# Editing a nanobody against a GIY-YIG nuclease family protein

The target is a GIY-YIG nuclease family protein from Gemmatimonadota, possibly a single domain of it: MNKRELVRAYKESARPMGIFRVHNTANGRSLVGRSVDLPSILNRMRTQLKFGGHPNRELQREWNALGPDVFAFEVLDTLTPPDDSPGYDPADDLRTLEAMWMERLEPFDERGYHKRPASP

The starting nanobody, numbered sequentially along its chain, is: QVQLVEYGGGSVQAGGYLRLSCVASGSSISIMILGWYRQAPGKERELVASITSDGRTNYADSVKGRFTISRDNAKNTVYLQMNSLKPEDTAVYYCAALSDDLPFGIYWGQGTQVTVSS

Modelled complex:
Amino acid sequence: MNKRELVRAYKESARPMGIFRVHNTANGRSLVGRSVDLPSILNRMRTQLKFGGHPNRELQREWNALGPDVFAFEVLDTLTPPDDSPGYDPADDLRTLEAMWMERLEPFDERGYHKRPASP
Amino acid sequence: QVQLVEYGGGSVQAGGYLRLSCVASGSSISIMILGWYRQAPGKERELVASITSDGRTNYADSVKGRFTISRDNAKNTVYLQMNSLKPEDTAVYYCAALSDDLPFGIYWGQGTQVTVSS
């Protein structure tokens, strides 16, 4: 396998990480989360909702009532690892990025499916 | 890695009842979301009922009030009580389990035939 084939195989195996949203476009409510594998988490969310067993009860209820077509599964942001960083652990960076999106979107109550946290 | 086997299918007259059971082996169902799907000839497989690990249920509109899903984690079994059966309930019924473990996915039984004659 030549160098160009190795680079292509690596890029095709890599999965983007970052911040996702499940967005109810009928009422504007959002569920926001972080993942090291954005395609995988979006597929999981979609499958859980279709099966009727998503852990967020209010999101599941609105999915059942409104149908799937009003919901958008979105990537809000991606986290790119630093160049040549073997052993990089993205956990803290993902938490920081998620916190920024939670502050920006405030997806609580009528704006989303998250419960407002107790006072920090 | 989880195997599902359905029991309790058969033929019944309209207005009758049947109770399906699905026994899992290979893994505990205690953390899984469980469900029953059905497929009539020439139609797509549709969700009939589901039950989460903490007991929350969901039903298709066509079966609400007539069918009841339940689970017994100690017996690794999920049930579908089907009352007031109608000819349109005739289908192959499939047990399903959604695993959140790797690999993520839906595990299916082989199906059991339910036939409701008028």

Every structure and outcome here comes from computation, not from an assay.

1. Does predicted binding drop with D100Q? Yes, it drops. In the starting design, the binder's D100 in CDR3 forms a salt bridge with the target's R44 and hydrogen bonds to it through its own backbone. With glutamine there, the complex can't be modelled reliably. Glutamine is polar but neutral, so losing a negative charge beside that arginine is the likely problem. D100 stays.

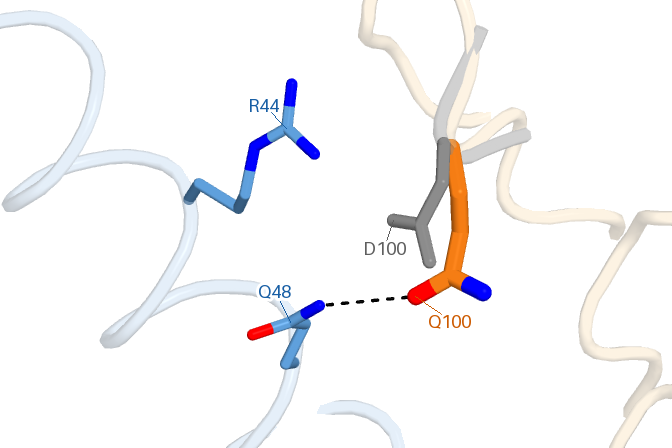
D100Q near the target's R44 and Q48, with the old side chain in gray, the new one in orange and target residues in blue. Each close-up shows one of several predicted models, with close polar atoms joined by dashes; the text goes by what most predictions agree on, which may be fewer bonds.

2. Do A96Y and D100E together gain or lose predicted affinity? They gain it. Both sit in CDR3. Where A96 simply rested against the target's F51, Y96 also hydrogen bonds to that residue's backbone. The longer E100 keeps the backbone bond to the target's R44 but trades the salt bridge for a hydrogen bond to Q48. Other contacts shift too, with the binder's framework Y37 now bonding to the target's K50 backbone. Neither edit can take sole credit, and both carry forward.

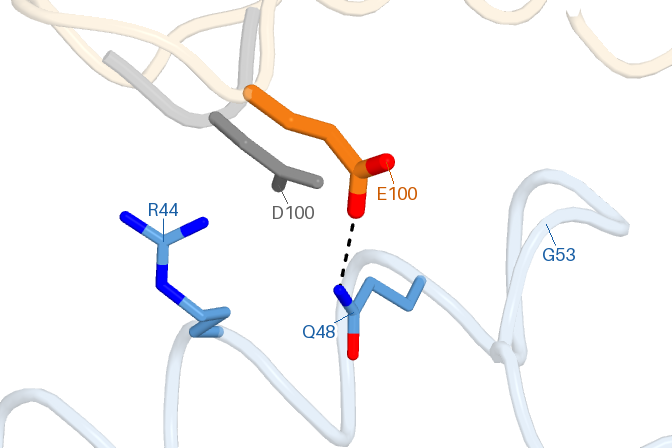
D100E with the target's R44, Q48 and G53.

3. Is the forecast for Y96F with L98F tighter, looser or the same? Looser than the best design so far. F96 still lies against the target's F51, but it has no hydroxyl and the backbone hydrogen bond disappears. Nearby in CDR3, F98 touches the target's T47 and Q48, where leucine touched only T47. The missing bond is a plausible cause, though the bulkier residue at 98 could also contribute. Both edits are dropped.

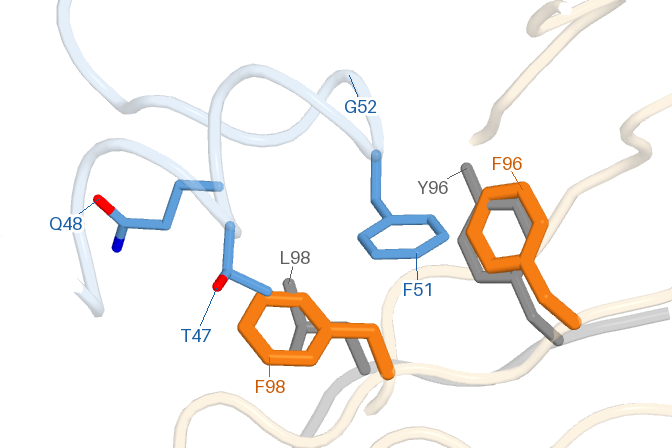
L98F and Y96F with the target's T47, Q48, F51 and G52.

4. What outcome is expected from I106Y? Binding is likely much impaired. In the best design so far, I106 of CDR3 makes a hydrophobic contact with the target's F51, and the tyrosine variant has no dependable placement on the target. A large, flat ring may not fit where the compact, branched isoleucine does, so I106 remains.

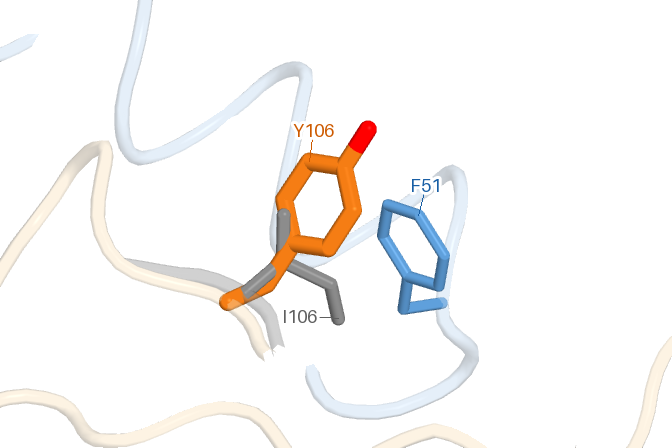
I106Y beside the target's F51, with the variant overlaid on the earlier design's pose.

5. What happens to predicted binding if we go with S50L? It gets far weaker. The binder's S50, in CDR2, sits against the target's G52 and hydrogen bonds to its backbone. With leucine, the binding arrangement becomes uncertain. Glycine lets a partner come close to the main chain, and a small polar residue probably suits that spot better than a larger, greasy one. The edit is discarded.

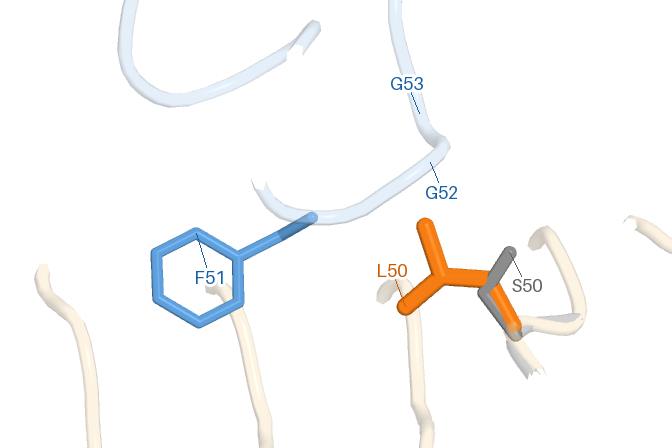
S50L overlaid on the earlier design's pose, with the target's F51, G52 and G53.

6. Do I33V and E100Y make a better, worse or equivalent binder? A much worse one, by prediction. Before the edits, I33 in CDR1 touches the target's G53, while E100 bonds to the target's R44 and Q48. Afterwards there is no trustworthy complex to inspect. Removing the acid echoes step 1, but this step alone can't divide the blame. Neither edit is kept.

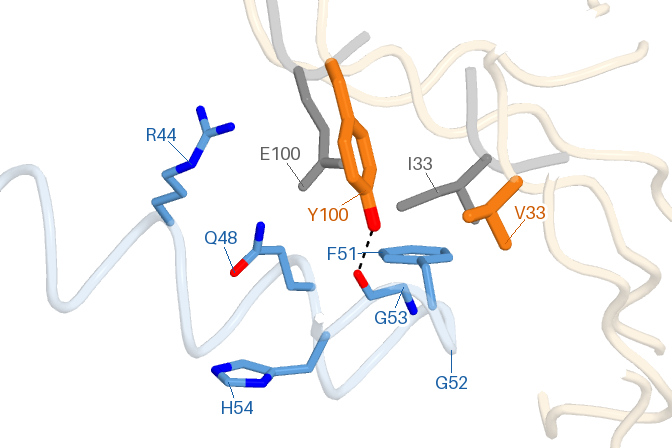
E100Y and I33V with the target's R44, Q48, F51, G52, G53 and H54.

7. Does Y96M lower predicted binding? Yes, sharply. The binder's Y96 offers the target's F51 both a ring to lean on and a hydrogen bond to its backbone. Methionine is hydrophobic, but it is flexible and has neither ring nor hydroxyl, and the variant fails to settle convincingly on the target. That suggests hydrophobic bulk alone is not enough here. Y96 stays.

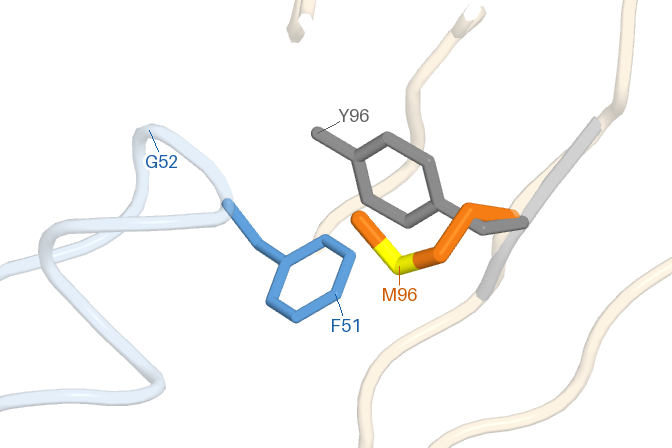
Y96M near the target's F51 and G52, laid onto the earlier design's pose.

8. Does I33V on its own gain or lose affinity against the best design so far? It is predicted to gain. Valine is one carbon smaller and still touches the target's G53. The binder's F104 picks up a contact with the target's Q48, while L98 loses its contact with T47, and S50 and E100 lose their hydrogen bonds to G52 and R44. These changes don't readily explain the gain. I33V carries forward, and E100Y now looks like the cause of the loss in step 6.

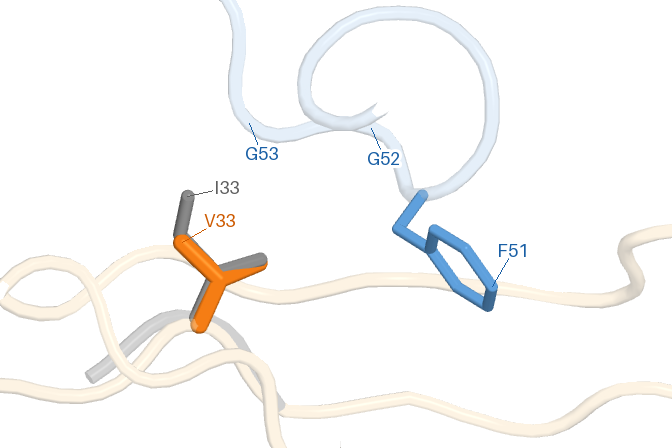
I33V with the target's F51, G52 and G53.

9. Should T52R with Y96H bind tighter, looser or the same? Much looser, in the prediction. The binder's T52, in CDR2, only grazes the target's G52 and G53, and Y96 holds the target's F51. With both replaced, no reliable complex emerges. Arginine adds bulk and positive charge near an already basic surface, and histidine may be too short to make tyrosine's hydrogen bond. Either could be responsible, and both are dropped.

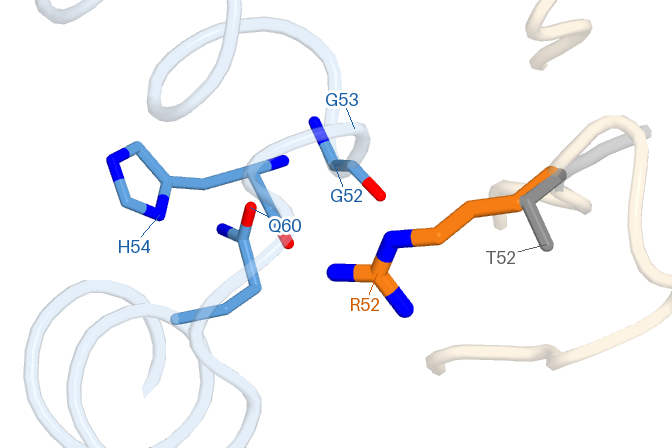
T52R superimposed on the earlier design's pose, with the target's G52, G53, H54 and Q60.

10. How is S50D expected to compare with the best design so far? Binding is likely far poorer. By now the binder's S50 only brushes the target's F51 and G52, yet aspartate leaves the nanobody without a well-defined position on the target. Tucking a charge against a hydrophobic ring and backbone carbonyls may be costly. Serine stays, a reminder that light contact doesn't mean a position is free to change.

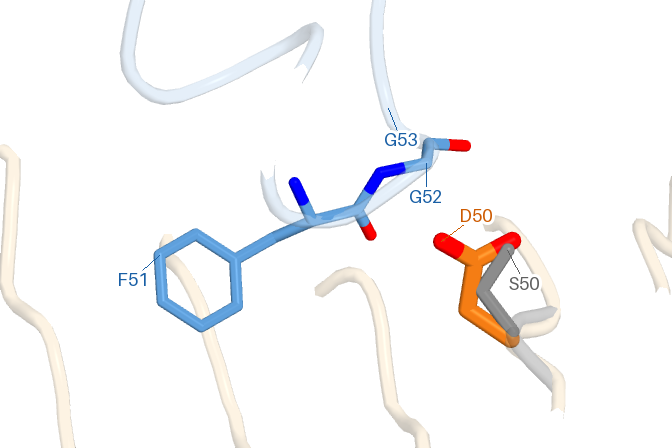
S50D laid onto the earlier design's pose, near the target's F51, G52 and G53.

11. What does I106F do to predicted binding? It weakens it greatly. Phenylalanine keeps the hydrophobic character of the binder's I106 beside the target's F51, but the modelled complex is again unreliable. Since tyrosine fared similarly in step 4, the trouble probably lies in the ring's size and shape rather than in the hydroxyl. The edit is set aside.

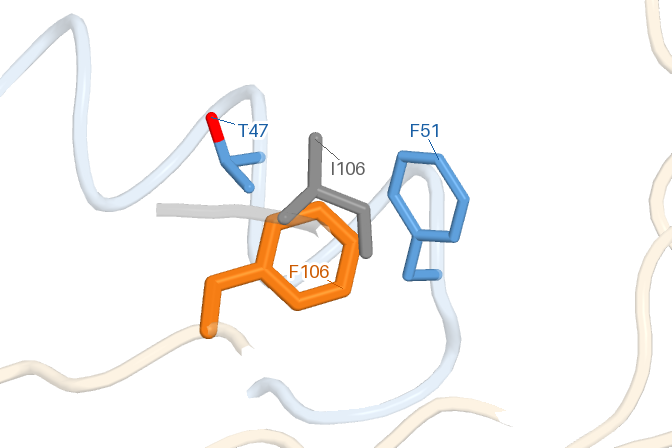
I106F with the target's T47 and F51.

12. Is the R56W variant predicted to be better, worse or equivalent? Better. The binder's R56, in CDR2, hydrogen bonds to the target's H54 backbone but holds a positive charge close to the target's R57. Tryptophan gives up that bond and spreads across the target's R57, Q60 and R61. The binder's D54 also regains a salt bridge with R57, although its N58 loses a bond to the target's G52 backbone. Relief from repulsion and a broad ring against long side chains likely explain the gain. R56W carries forward.

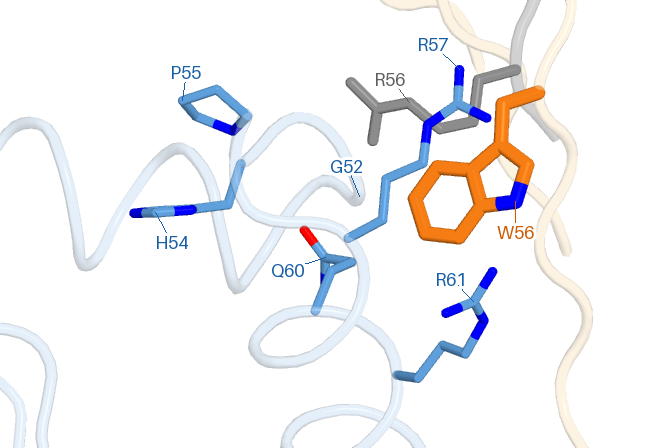
R56W with the target's G52, H54, P55, R57, Q60 and R61.

13. Does predicted binding fall with N58H? No, it holds about steady. The binder's N58, in CDR2, hydrogen bonds to the target's N64. Histidine keeps that bond and adds some surface contact with the same residue, while the binder's I106 picks up the target's T47. Either polar side chain seems able to do the job, and with no clear gain, N58 stays.

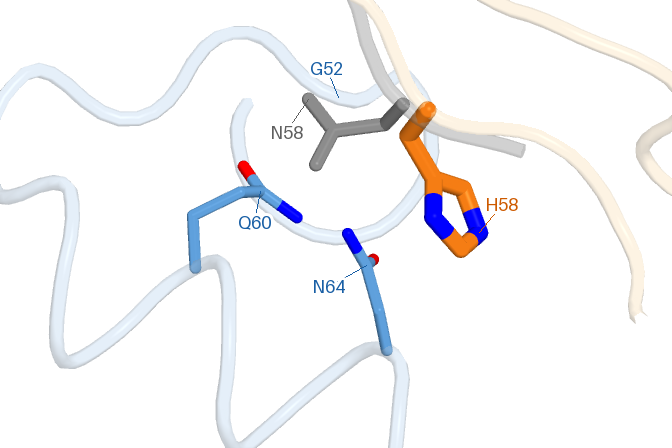
N58H with the target's G52, Q60 and N64.

14. Does pairing N58H with L102P gain or lose affinity? Neither; predicted affinity is about the same as for the best design so far. H58 and I106 make the same target contacts as in step 13. Position 102 in CDR3 has no consistent contact with the target as either leucine or proline, which may be why the loop tolerates a stiffer residue there. Neither edit is adopted.

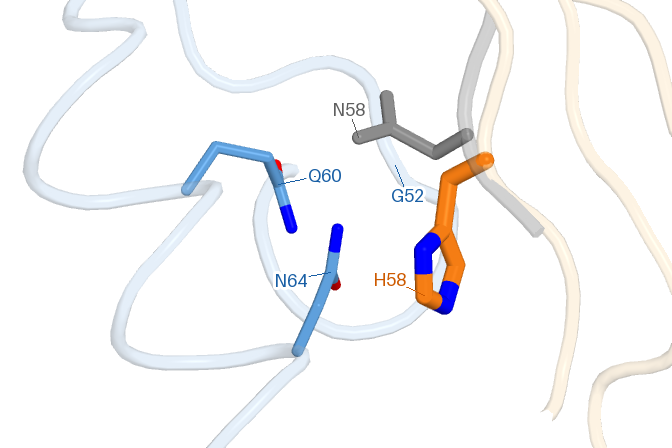
N58H from the paired variant, with the target's G52, Q60 and N64.

15. Tighter, looser or the same for S50G with I106N? Predicted binding is far looser. Glycine removes the binder's small side chain beside the target's F51 and G52, and asparagine puts a polar amide where isoleucine met the F51 ring. The resulting complex is too uncertain to read. Losing that hydrophobic contact is a reasonable suspect, but a more flexible backbone at binder position 50 could matter too. Both are discarded.

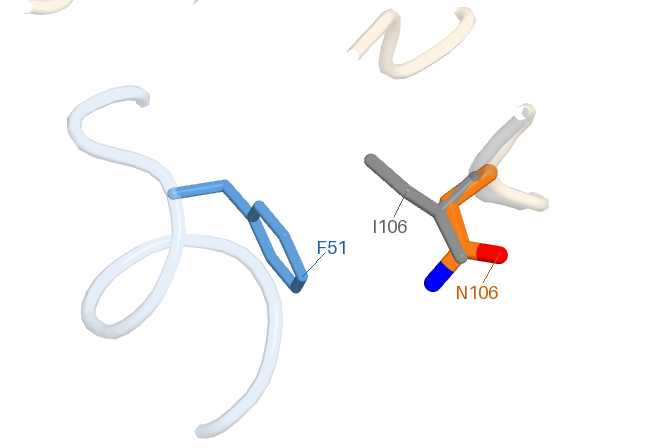
I106N beside the target's F51, overlaid on the earlier design's pose.

16. What is the expected result of S50Y? Binding is likely much impaired. Where serine only skimmed the target's F51 and G52, tyrosine lies against G52 and Q60 and hydrogen bonds to N64. The new contacts don't account for the loss, though the leucine and aspartate results also suggest that anything larger than serine is awkward here. More contact need not mean a better design, and S50 remains.

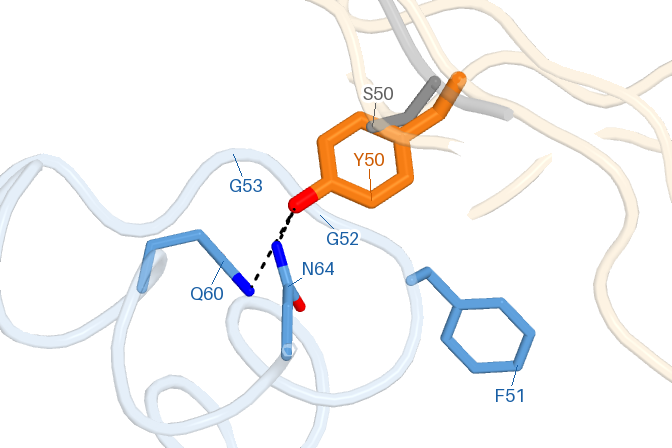
S50Y with the target's F51, G52, G53, Q60 and N64.

17. What happens to predicted binding with D101G? Very little; it is roughly unchanged. Neither aspartate nor glycine at this CDR3 position keeps up a contact with the target. Compare the neighbouring position 100, where removing the acid hurts: a negative charge seems to count only where it can reach a partner. The edit is not retained.

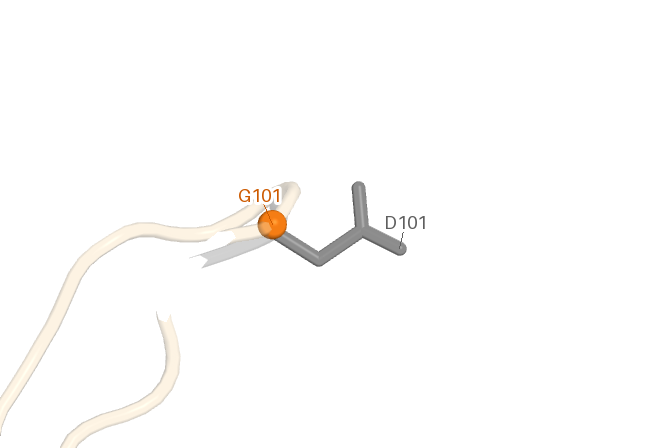
D101G, with no target residue close enough to draw.

18. Does Y96I give a better, worse or equivalent binder? The prediction is much worse. Isoleucine still touches the target's F51, and the binder's I106 gains a contact with the target's T47, but the hydrogen bond to the F51 backbone is gone. Together with the methionine result, this suggests that position 96 relies on tyrosine's combination of ring and hydroxyl. Y96 stays.

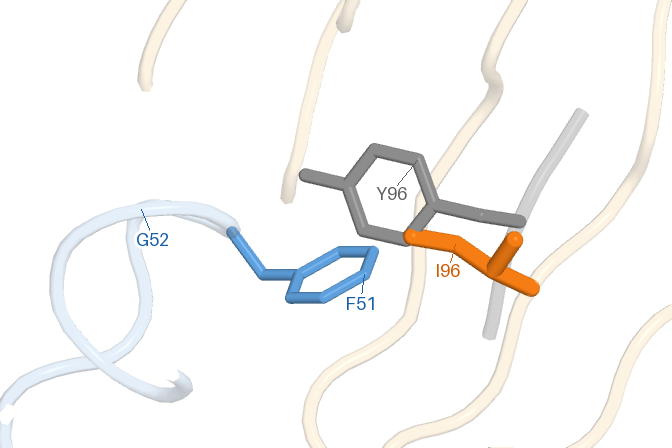
Y96I with the target's F51 and G52.

The best design overall is the one from step 12, carrying I33V, R56W, A96Y and D100E. It is predicted to bind far better than the starting nanobody, with a confidently modelled interface.

Its sequence is: QVQLVEYGGGSVQAGGYLRLSCVASGSSISIMVLGWYRQAPGKERELVASITSDGWTNYADSVKGRFTISRDNAKNTVYLQMNSLKPEDTAVYYCYALSEDLPFGIYWGQGTQVTVSS

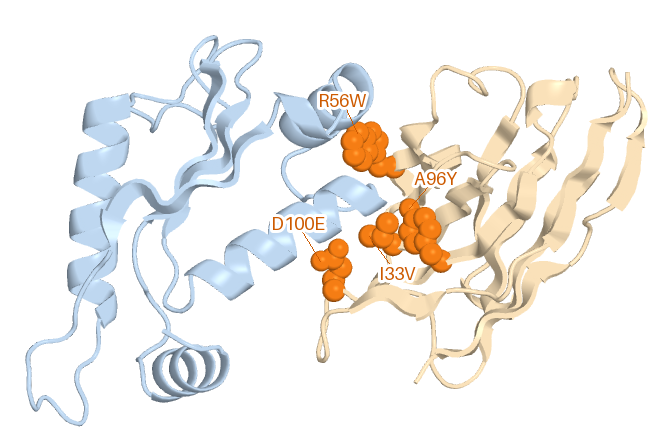
The whole final complex, with the target in pale blue, the binder in pale orange and side chains that differ from the start as orange spheres.

So what does this target want from a binder? The predictions favor a close fit around the target's F51, which the binder surrounds with Y37, Y96, I106 and W108. Tyrosine is preferred at 96, where it supplies both a ring and a hydrogen bond to the target's backbone, and Y37 makes a similar bond to the target's K50. At binder position 106, isoleucine does far better than either aromatic residue tried. Beside the target's G52 and G53 loop, small side chains are favored: serine at binder position 50 and valine at 33.

Along the target's helices, the predictions favor acids and a broad ring facing the arginines. In the final model, the binder's E100 forms a salt bridge with the target's R44 and a hydrogen bond to Q48, with L98 and F104 adding hydrophobic contact nearby. The binder's D54 pairs with the target's R57, and W56 covers R57, Q60 and R61. Asparagine or histidine at binder position 58 serves the target's N64, while binder positions 101 and 102 tolerate the changes tried.

On these predictions, the things to avoid in the binder are a positive charge at 56, a neutral residue at 100, anything larger than serine at 50, an aromatic ring at 106 and the loss of tyrosine at 96.